# Side-chain choices in a minibinder against a Leucothrix PIN domain nuclease

The target was a PIN domain nuclease from Leucothrix, possibly one domain of a longer protein, and the binder was a helical protein of 90 residues.

Target sequence: MLLVESNIFIYAILPEHKKLLNWLVKQHFAVAETTLVEVLGFHRLPAEDAQSLEHLFNIATILPMSRAIVDQAIALRQQRKMSLGDSLIAATALDHGISLVTRNTSDFEWIESLVFEDVSHFFEN

Starting binder: MKTLKEKVEIITEKYKKLKKKLDRLLKNEATKEEAKDFYEEVYENYSKVESEIVKDIKEKGSEKYLDRVKKFFLVFIQARNLYLKYKKEQ

In silico complex, binder last:
């Protein structure tokens, strides 16, 4: 099972990233509850994109927030400057012992126990 | 009441018909109206699939059937993007 960060979902439904979506749906993929808020709560998200993303999230495994995840995210943010979203997604991956799907592994690789699925090659032109 | 297996078989047949139509529209350079009408048809069918079976699949741990829904989801997004392409090129 792979945990997918916000930006990957947003890009996957775009026409220029068809290969990314094709790859993603072949995986047993998960979304954090905090990612739902980050993506679907974005005030500039076009209604067509929100609708498509809601359907994509419905076929994902949804991983709920927990106190353990909150505590891990707090600990990560105390060690190094990182966004709230990055701390929560990293903590969710650590708590479940699953790989994080990202195009920017450099943002997270300082976290020793975090394992990645690097999808940056889907964005190369 | 239909079993989960029977529901998945119905979804598979709907998927096959819609996939063939998608492939024809992509090959034959559909008009904007054809792309719009197809997207609405696919959306209606996919939304029904989701409401009828996705919860059952997840609750019963029948992940193999989820692959059928994922293939249908790909058709849904391709229909959406075909229509959006014509809106952009307008």
């Amino acid at each position: 099972m792979l945990l997918v960060e916000s930006n990957i979902f947003i890009y996957a439904i775009l026409p220029e990233h068809k290969k990314l979506l094709n790859w993603l749906v072949k995986q047993h993929f998960a979304v954090a509850e905090t990612t739902l808020v980050e993506v679907l709560g974005f005030h500039r998200l076009p209604a067509e994109d929100a609708q498509s993303l809601e359907h994509l999230f419905n076929i994902a495994t949804i991983l709920p927030m927990s106190r353990a995840i909150v505590d891990q995210a707090i600990a990560l943010r105390q060690q190094r400057k990182m966004s709230l979203g990055d701390s929560l997604i990293a903590a969710t991956a650590l708590d479940h012992g699953i790989s994080l799907v990202t195009r920017n592994t450099s943002d997270f690789e300082w976290i020793e126990s975090l394992v990645f699925e690097d999808v940056s090659h889907f964005f190369e032109n | 009441m239909k079993t989960l297996k029977e529901k998945v078989e119905i979804i598979t047949e709907k998927y096959k018909k819609l996939k063939k139509k998608l492939d024809r529209l992509l090959k034959n350079e559909a008009t904007k109206e054809e792309a719009k009408d197809f997207y609405e048809e696919v959306y209606e069918n996919y939304s029904k699939v989701e409401s009828e079976i996705v919860k059952d699949i997840k609750e019963k741990g029948s992940e193999k059937y989820l692959d059928r829904v994922k293939k249908f989801f790909l058709v849904f997004i391709q229909a959406r993007n075909l229509y959006l392409k014509y809106k952009k090129e307008q």

The site was mostly helical. It combined hydrophobic target residues (Ile13, Leu21, Val25, Leu56, Ile59) with a polar stretch (Glu48, Asp49, Gln51, Ser52, His55, Asn58), and the binder met it with its second and third helices. All structures and effects on binding were computed, and none was measured. Each candidate was built on and compared with the working design, the best one up to that point.

## Tyr43Gln + Ile77Lys

Adding Tyr43Gln + Ile77Lys was predicted to weaken binding. Gln43 kept the hydrogen bond to target Gln51 but lost the ring's packing on Gln51 and His55. Lys77 bonded to target Ser52 and the Ile13 backbone, while binder Arg80 and Asn81 lost their bonds to that backbone and Arg80 lost its salt bridge to target Asp49. The lysine may have displaced its neighbours.

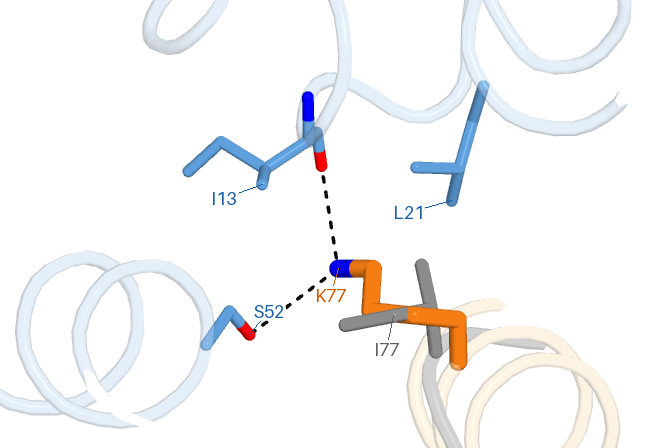
Ile77Lys beside target Ile13, Leu21 and Ser52, with the old side chain gray, the new one orange and target residues blue. Throughout, dashed lines are the polar contacts of just the one model drawn; the text counts only contacts that most of the models share.

## Tyr43Leu + Glu50Asn + Asn81Phe

Predicted affinity for the Tyr43Leu + Glu50Asn + Asn81Phe variant went down. Leu43 only grazed target Gln51 and His55, while Asn50 preserved the bonds to His55 and Asn58. Phe81 traded a hydrogen bond to the target's Ile13 backbone for broader packing along Ile13, Leu14 and Pro15, which apparently did not offset the losses.

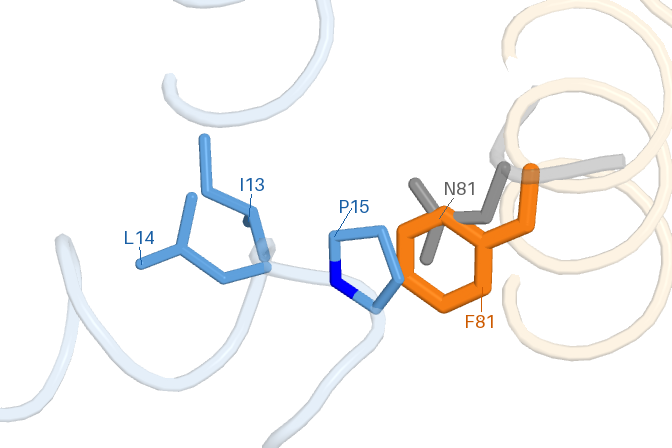
Asn81Phe beside target Ile13, Leu14 and Pro15.

## Leu66Val

Leu66Val lowered the computed affinity. Leu66, in the third helix, had only brushed target Ile59, and valine made no lasting contact. Binder Lys58 and Lys70 also lost hydrogen bonds to the target backbone, suggesting that the leucine helped position this end of the interface.

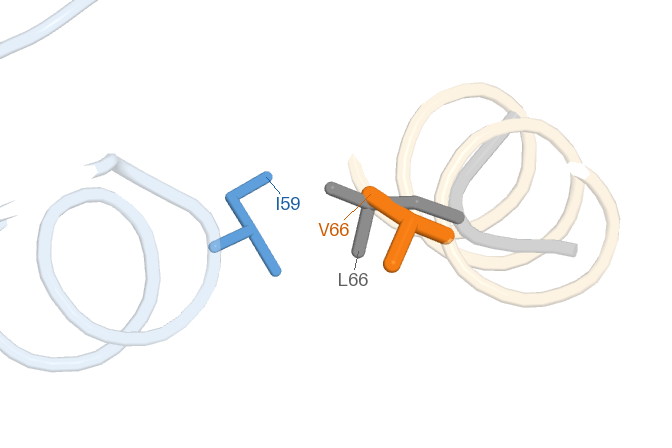
Leu66Val near target Ile59.

## Lys70Tyr

Introducing Lys70Tyr was expected to reduce binding. Lys70 had donated hydrogen bonds to the backbone of target Val25 and Gln27. Tyrosine gave these up and lay against Val25, Phe29 and Ile59. A flexible amine that could reach backbone carbonyls seemed more valuable here than extra hydrophobic contact.

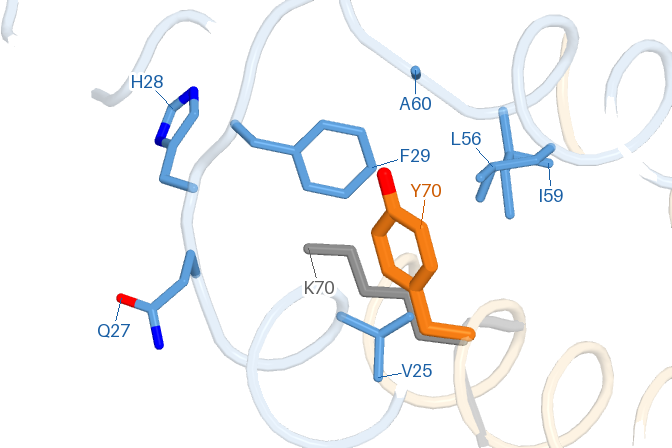
Lys70Tyr among target Val25, Gln27, Phe29 and Ile59.

## Leu66Phe + Ile77Gln + Asn81Met

In the model, Leu66Phe + Ile77Gln + Asn81Met left affinity much lower. Phe66 gained packing on target Ile59, but Met81 lost the Ile13 backbone bond. Gln77 left target Ile13 and bonded to Ser52, which binder Arg80 released. A polar residue at 77 may again have competed with the arginine.

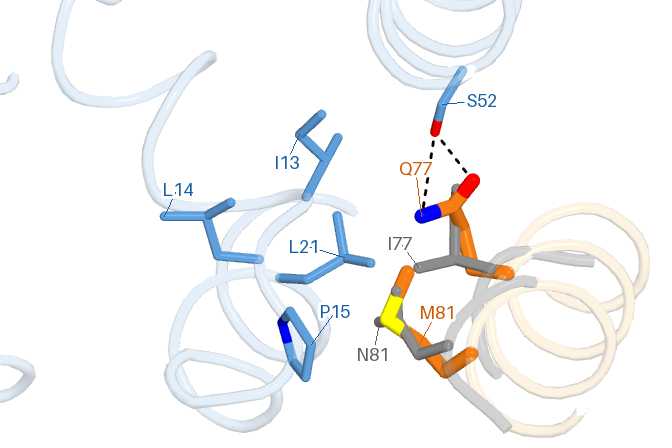
Asn81Met and Ile77Gln near target Ile13, Pro15, Leu21 and Ser52.

## Phe76Tyr

Under Phe76Tyr, predicted binding was better. The ring, in the third helix, still rested on target His55 and now also packed against and hydrogen-bonded to Ser52. The added hydroxyl probably helped by finding a polar partner without sacrificing the aromatic contact. This candidate became the working design.

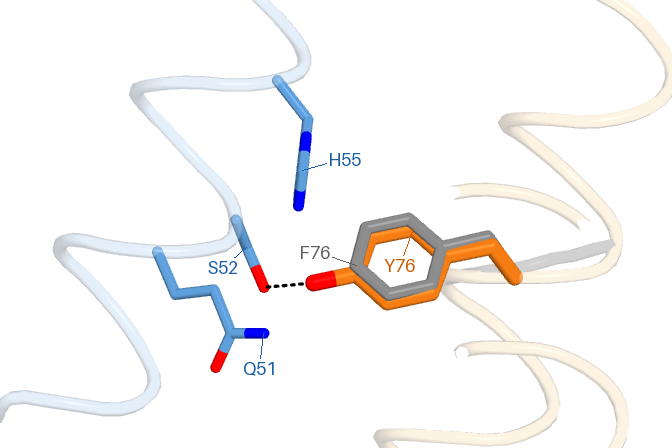
Phe76Tyr beside target Gln51, Ser52 and His55.

## Tyr46Gly + Lys70Glu

Adding Tyr46Gly + Lys70Glu was predicted to make binding far weaker. The binder could not be placed reliably, so the new contacts were unknown. Glycine removed a ring that had lain on target His55 and may have loosened the second helix. Glutamate's carboxylate could not replace lysine as a donor to the target backbone.

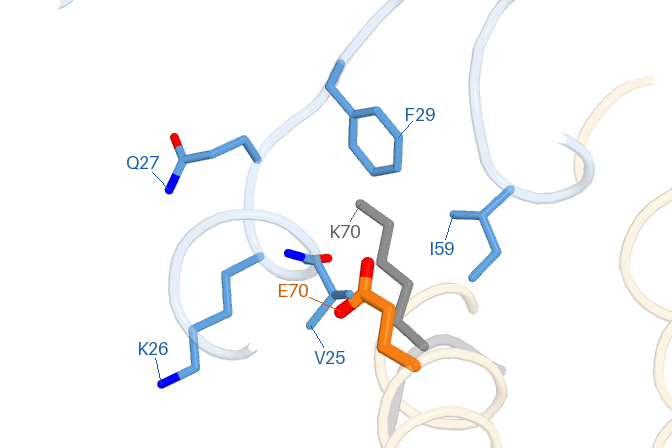
Lys70Glu with target Val25, Gln27 and Ile59.

## Phe73Ile + Arg80Gln

Predicted affinity for the Phe73Ile + Arg80Gln variant fell sharply. Phe73 had spanned target Leu21, His55, Leu56 and Ile59, whereas isoleucine reached only His55 and Ile59. Gln80 still bonded to target Ser52 but lost the Asp49 salt bridge and the Ile13 backbone bond. Lost bulk, lost charge or both could have been responsible.

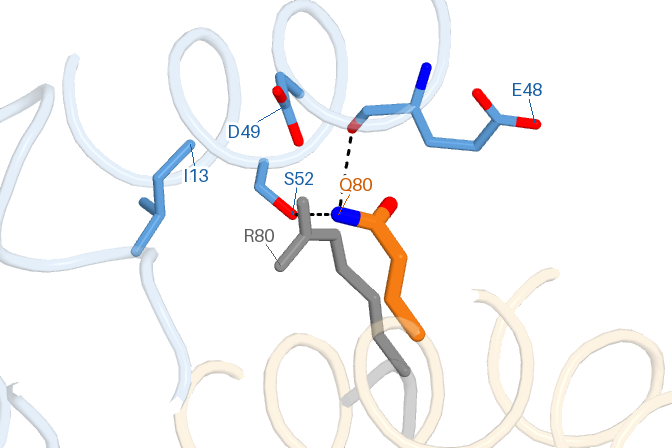
Arg80Gln among target Ile13, Glu48, Asp49 and Ser52.

## Leu66Ala + Ile77Thr

Leu66Ala + Ile77Thr greatly weakened the computed affinity. Ala66 fell short of target Ile59, and Thr77 kept Leu21 but lost Ile13. Binder Asn81 also lost its bond to the Ile13 backbone. Both smaller side chains plausibly left the hydrophobic surface less well covered.

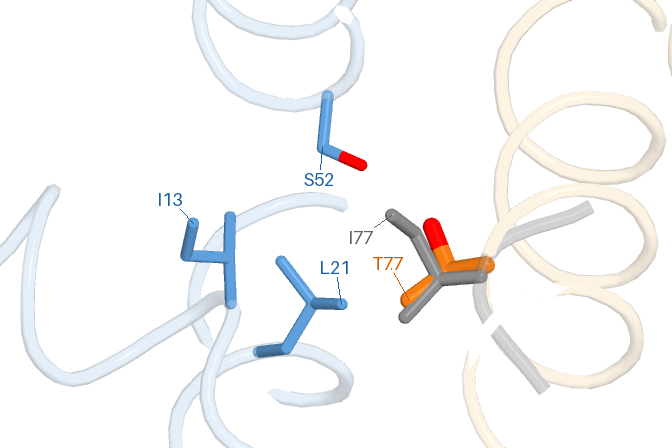
Ile77Thr beside target Ile13, Leu21 and Ser52.

## Arg80Lys + Asn81Tyr + Leu84Gln

Introducing Arg80Lys + Asn81Tyr + Leu84Gln was expected to lower binding. Lys80 retained the salt bridge to target Asp49, and Tyr81 retained a bond to the Ile13 backbone. Gln84 swapped packing on target Glu48 for a hydrogen bond. Binder Tyr39 and Ile77 lost packing on Glu48 and Ile13 respectively, but the contacts pointed to no single cause.

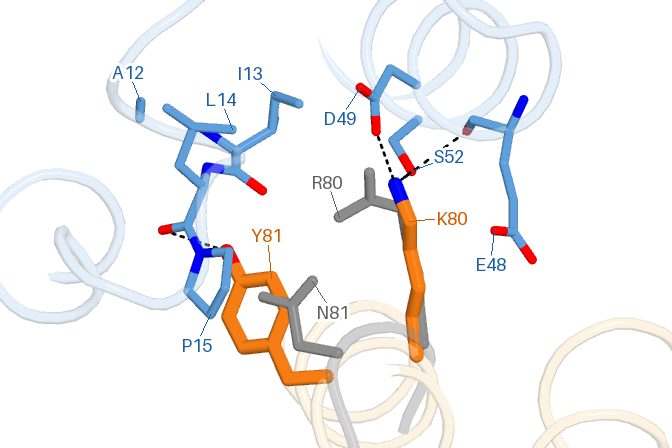
Arg80Lys and Asn81Tyr near target Ile13, Pro15, Glu48, Asp49 and Ser52.

## Tyr43Lys + Asn81His

The modelling suggested that Tyr43Lys + Asn81His left affinity higher. Lys43, in the second helix, gave up a hydrogen bond to target Gln51 and packing on His55 but formed a salt bridge with Glu48. His81 preserved both the target Ile13 backbone bond and the Pro15 contact. The new charge pair was a plausible source of the gain, though neither substitution was tried alone. Both entered the working design.

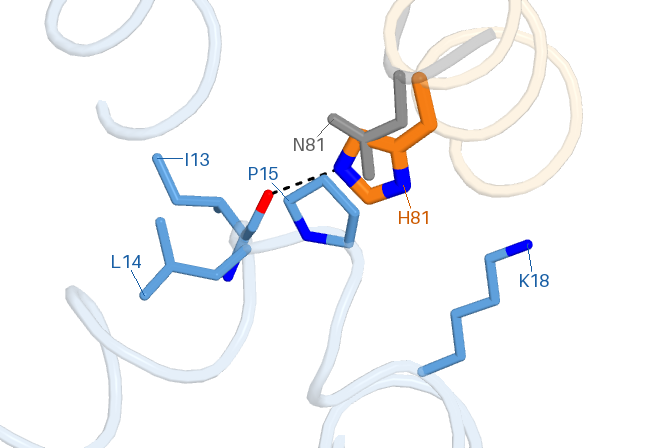
Asn81His near target Ile13, Leu14, Pro15 and Lys18.

## Lys43Tyr + Val69Leu + Arg80Asn

Under Lys43Tyr + Val69Leu + Arg80Asn, predicted binding was much worse. The salt bridges to target Glu48 and Asp49 both disappeared, and the short Asn80 hardly reached the target. Leu69, like valine, only skimmed target Ile59. Binder Lys87 picked up Glu48, but this seemed a poor replacement for two charged anchors.

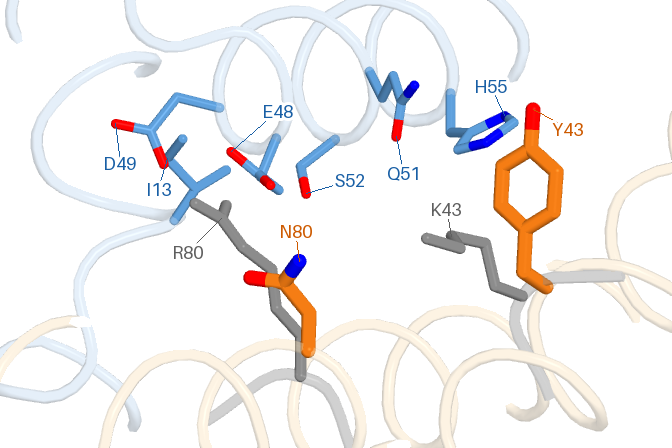
Arg80Asn and Lys43Tyr near target Glu48, Asp49, Gln51 and Ser52.

## Tyr46Leu + His81Val

Adding Tyr46Leu + His81Val was predicted to weaken binding substantially. Leu46 still touched target His55 and Val81 still touched Pro15, but valine's side chain could not bond to the Ile13 backbone. Binder Phe73 and Ile77 also lost contact with target Ile59 and Ile13 respectively, hinting at a wider shift in fit.

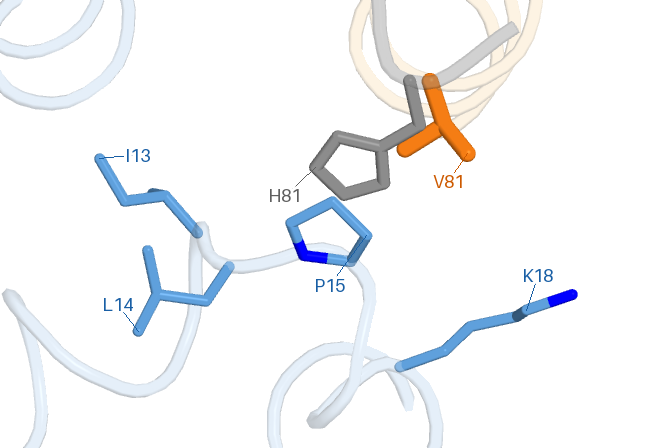
His81Val near target Ile13, Leu14 and Pro15.

## Glu50Tyr

Predicted affinity for the Glu50Tyr variant dropped steeply. From the second helix, Glu50 had packed against and hydrogen-bonded to both target His55 and Asn58. Tyrosine held only Asn58, probably because its rigid ring could not bridge the pair.

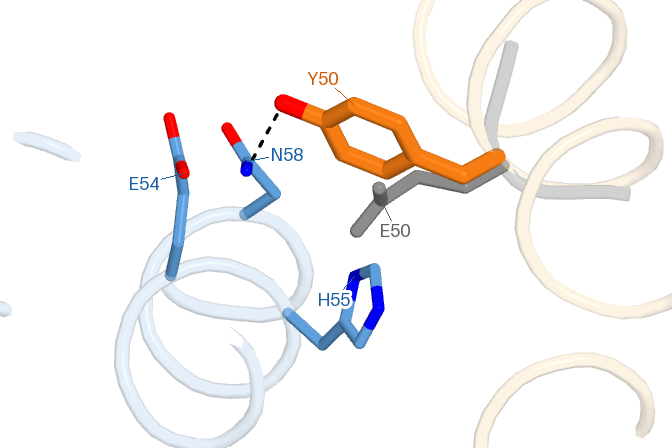
Glu50Tyr beside target Glu54, His55 and Asn58.

## Ile11Ala + Val49Ala + Phe73Tyr

Ile11Ala + Val49Ala + Phe73Tyr improved the computed affinity. Tyr73 kept the packing on target Leu21, His55, Leu56 and Ile59 and added a hydrogen bond to the Ser52 backbone. Binder positions 11 and 49 had no sustained target contact before or after. The hydroxyl was the most direct explanation, although the alanines could have acted through the fold. All three joined the working design.

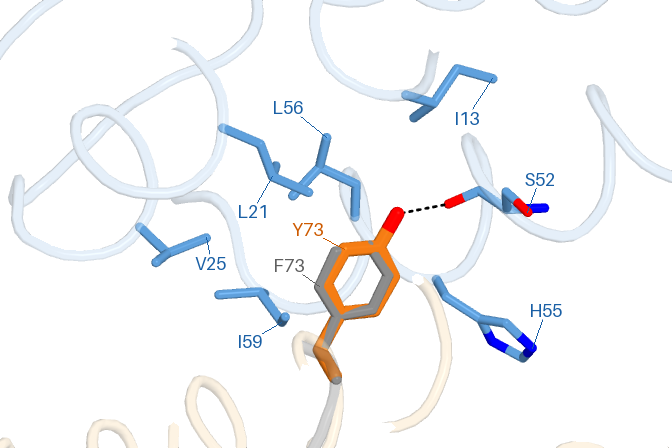
Phe73Tyr among target Leu21, Ser52, His55, Leu56 and Ile59.

## Glu50Gln + Leu66Val + Lys70Ile

Introducing Glu50Gln + Leu66Val + Lys70Ile was expected to lower binding considerably. Gln50 still bonded to target His55 and Asn58, though without a charge, and Val66 again lost touch with Ile59. Ile70 packed on target Val25 and Ile59 but forfeited the backbone bonds, echoing the earlier tyrosine at that position.

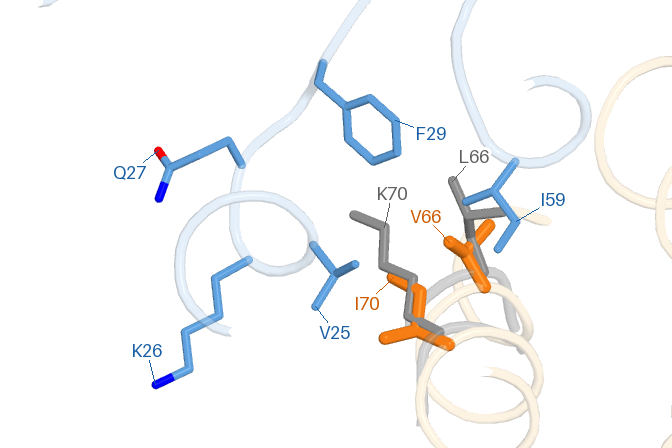
Lys70Ile and Leu66Val near target Val25, Gln27 and Ile59.

## What the predictions favored

The best design carried Ile11Ala + Tyr43Lys + Val49Ala + Phe73Tyr + Phe76Tyr + Asn81His. Its predicted binding was far better than that of the starting binder, and its interface was modelled with confidence.

Final binder: MKTLKEKVEIATEKYKKLKKKLDRLLKNEATKEEAKDFYEEVKENYSKAESEIVKDIKEKGSEKYLDRVKKFYLVYIQARHLYLKYKKEQ

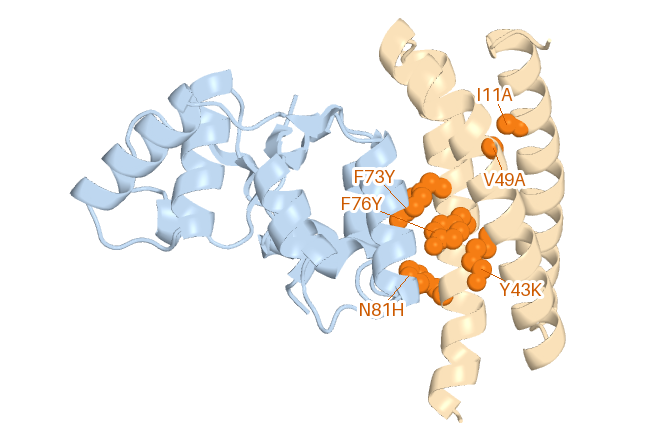
The whole final complex, with the target pale blue, the binder pale orange and the side chains that differ from the start as orange spheres.

At the centre, the predictions favored tyrosines at binder positions 73 and 76, which kept their ring packing while bonding to target Ser52. Binder Tyr46 and Glu50 also engaged target His55, with Glu50 bridging to Asn58. Binder Leu74 and Ile77 supplied hydrophobic cover around target Leu21.

At one end, the models preferred long, positive side chains, with binder Lys43 facing target Glu48 and Arg80 facing Asp49. Nearby, they favored a compact hydrogen-bond donor such as histidine at 81 for the target's Ile13 backbone. At the other end, binder Lys58 and Lys70 bonded to the target backbone, apparently supported by Leu66.

The clearest substitutions to avoid, each predicted to weaken binding on its own, were tyrosine at 50 or 70 and valine at 66. Polar residues at 77, neutral ones at 80, purely hydrophobic ones at 81 and smaller ones at 46 or 73 were also disfavored, though only ever in combination with other changes.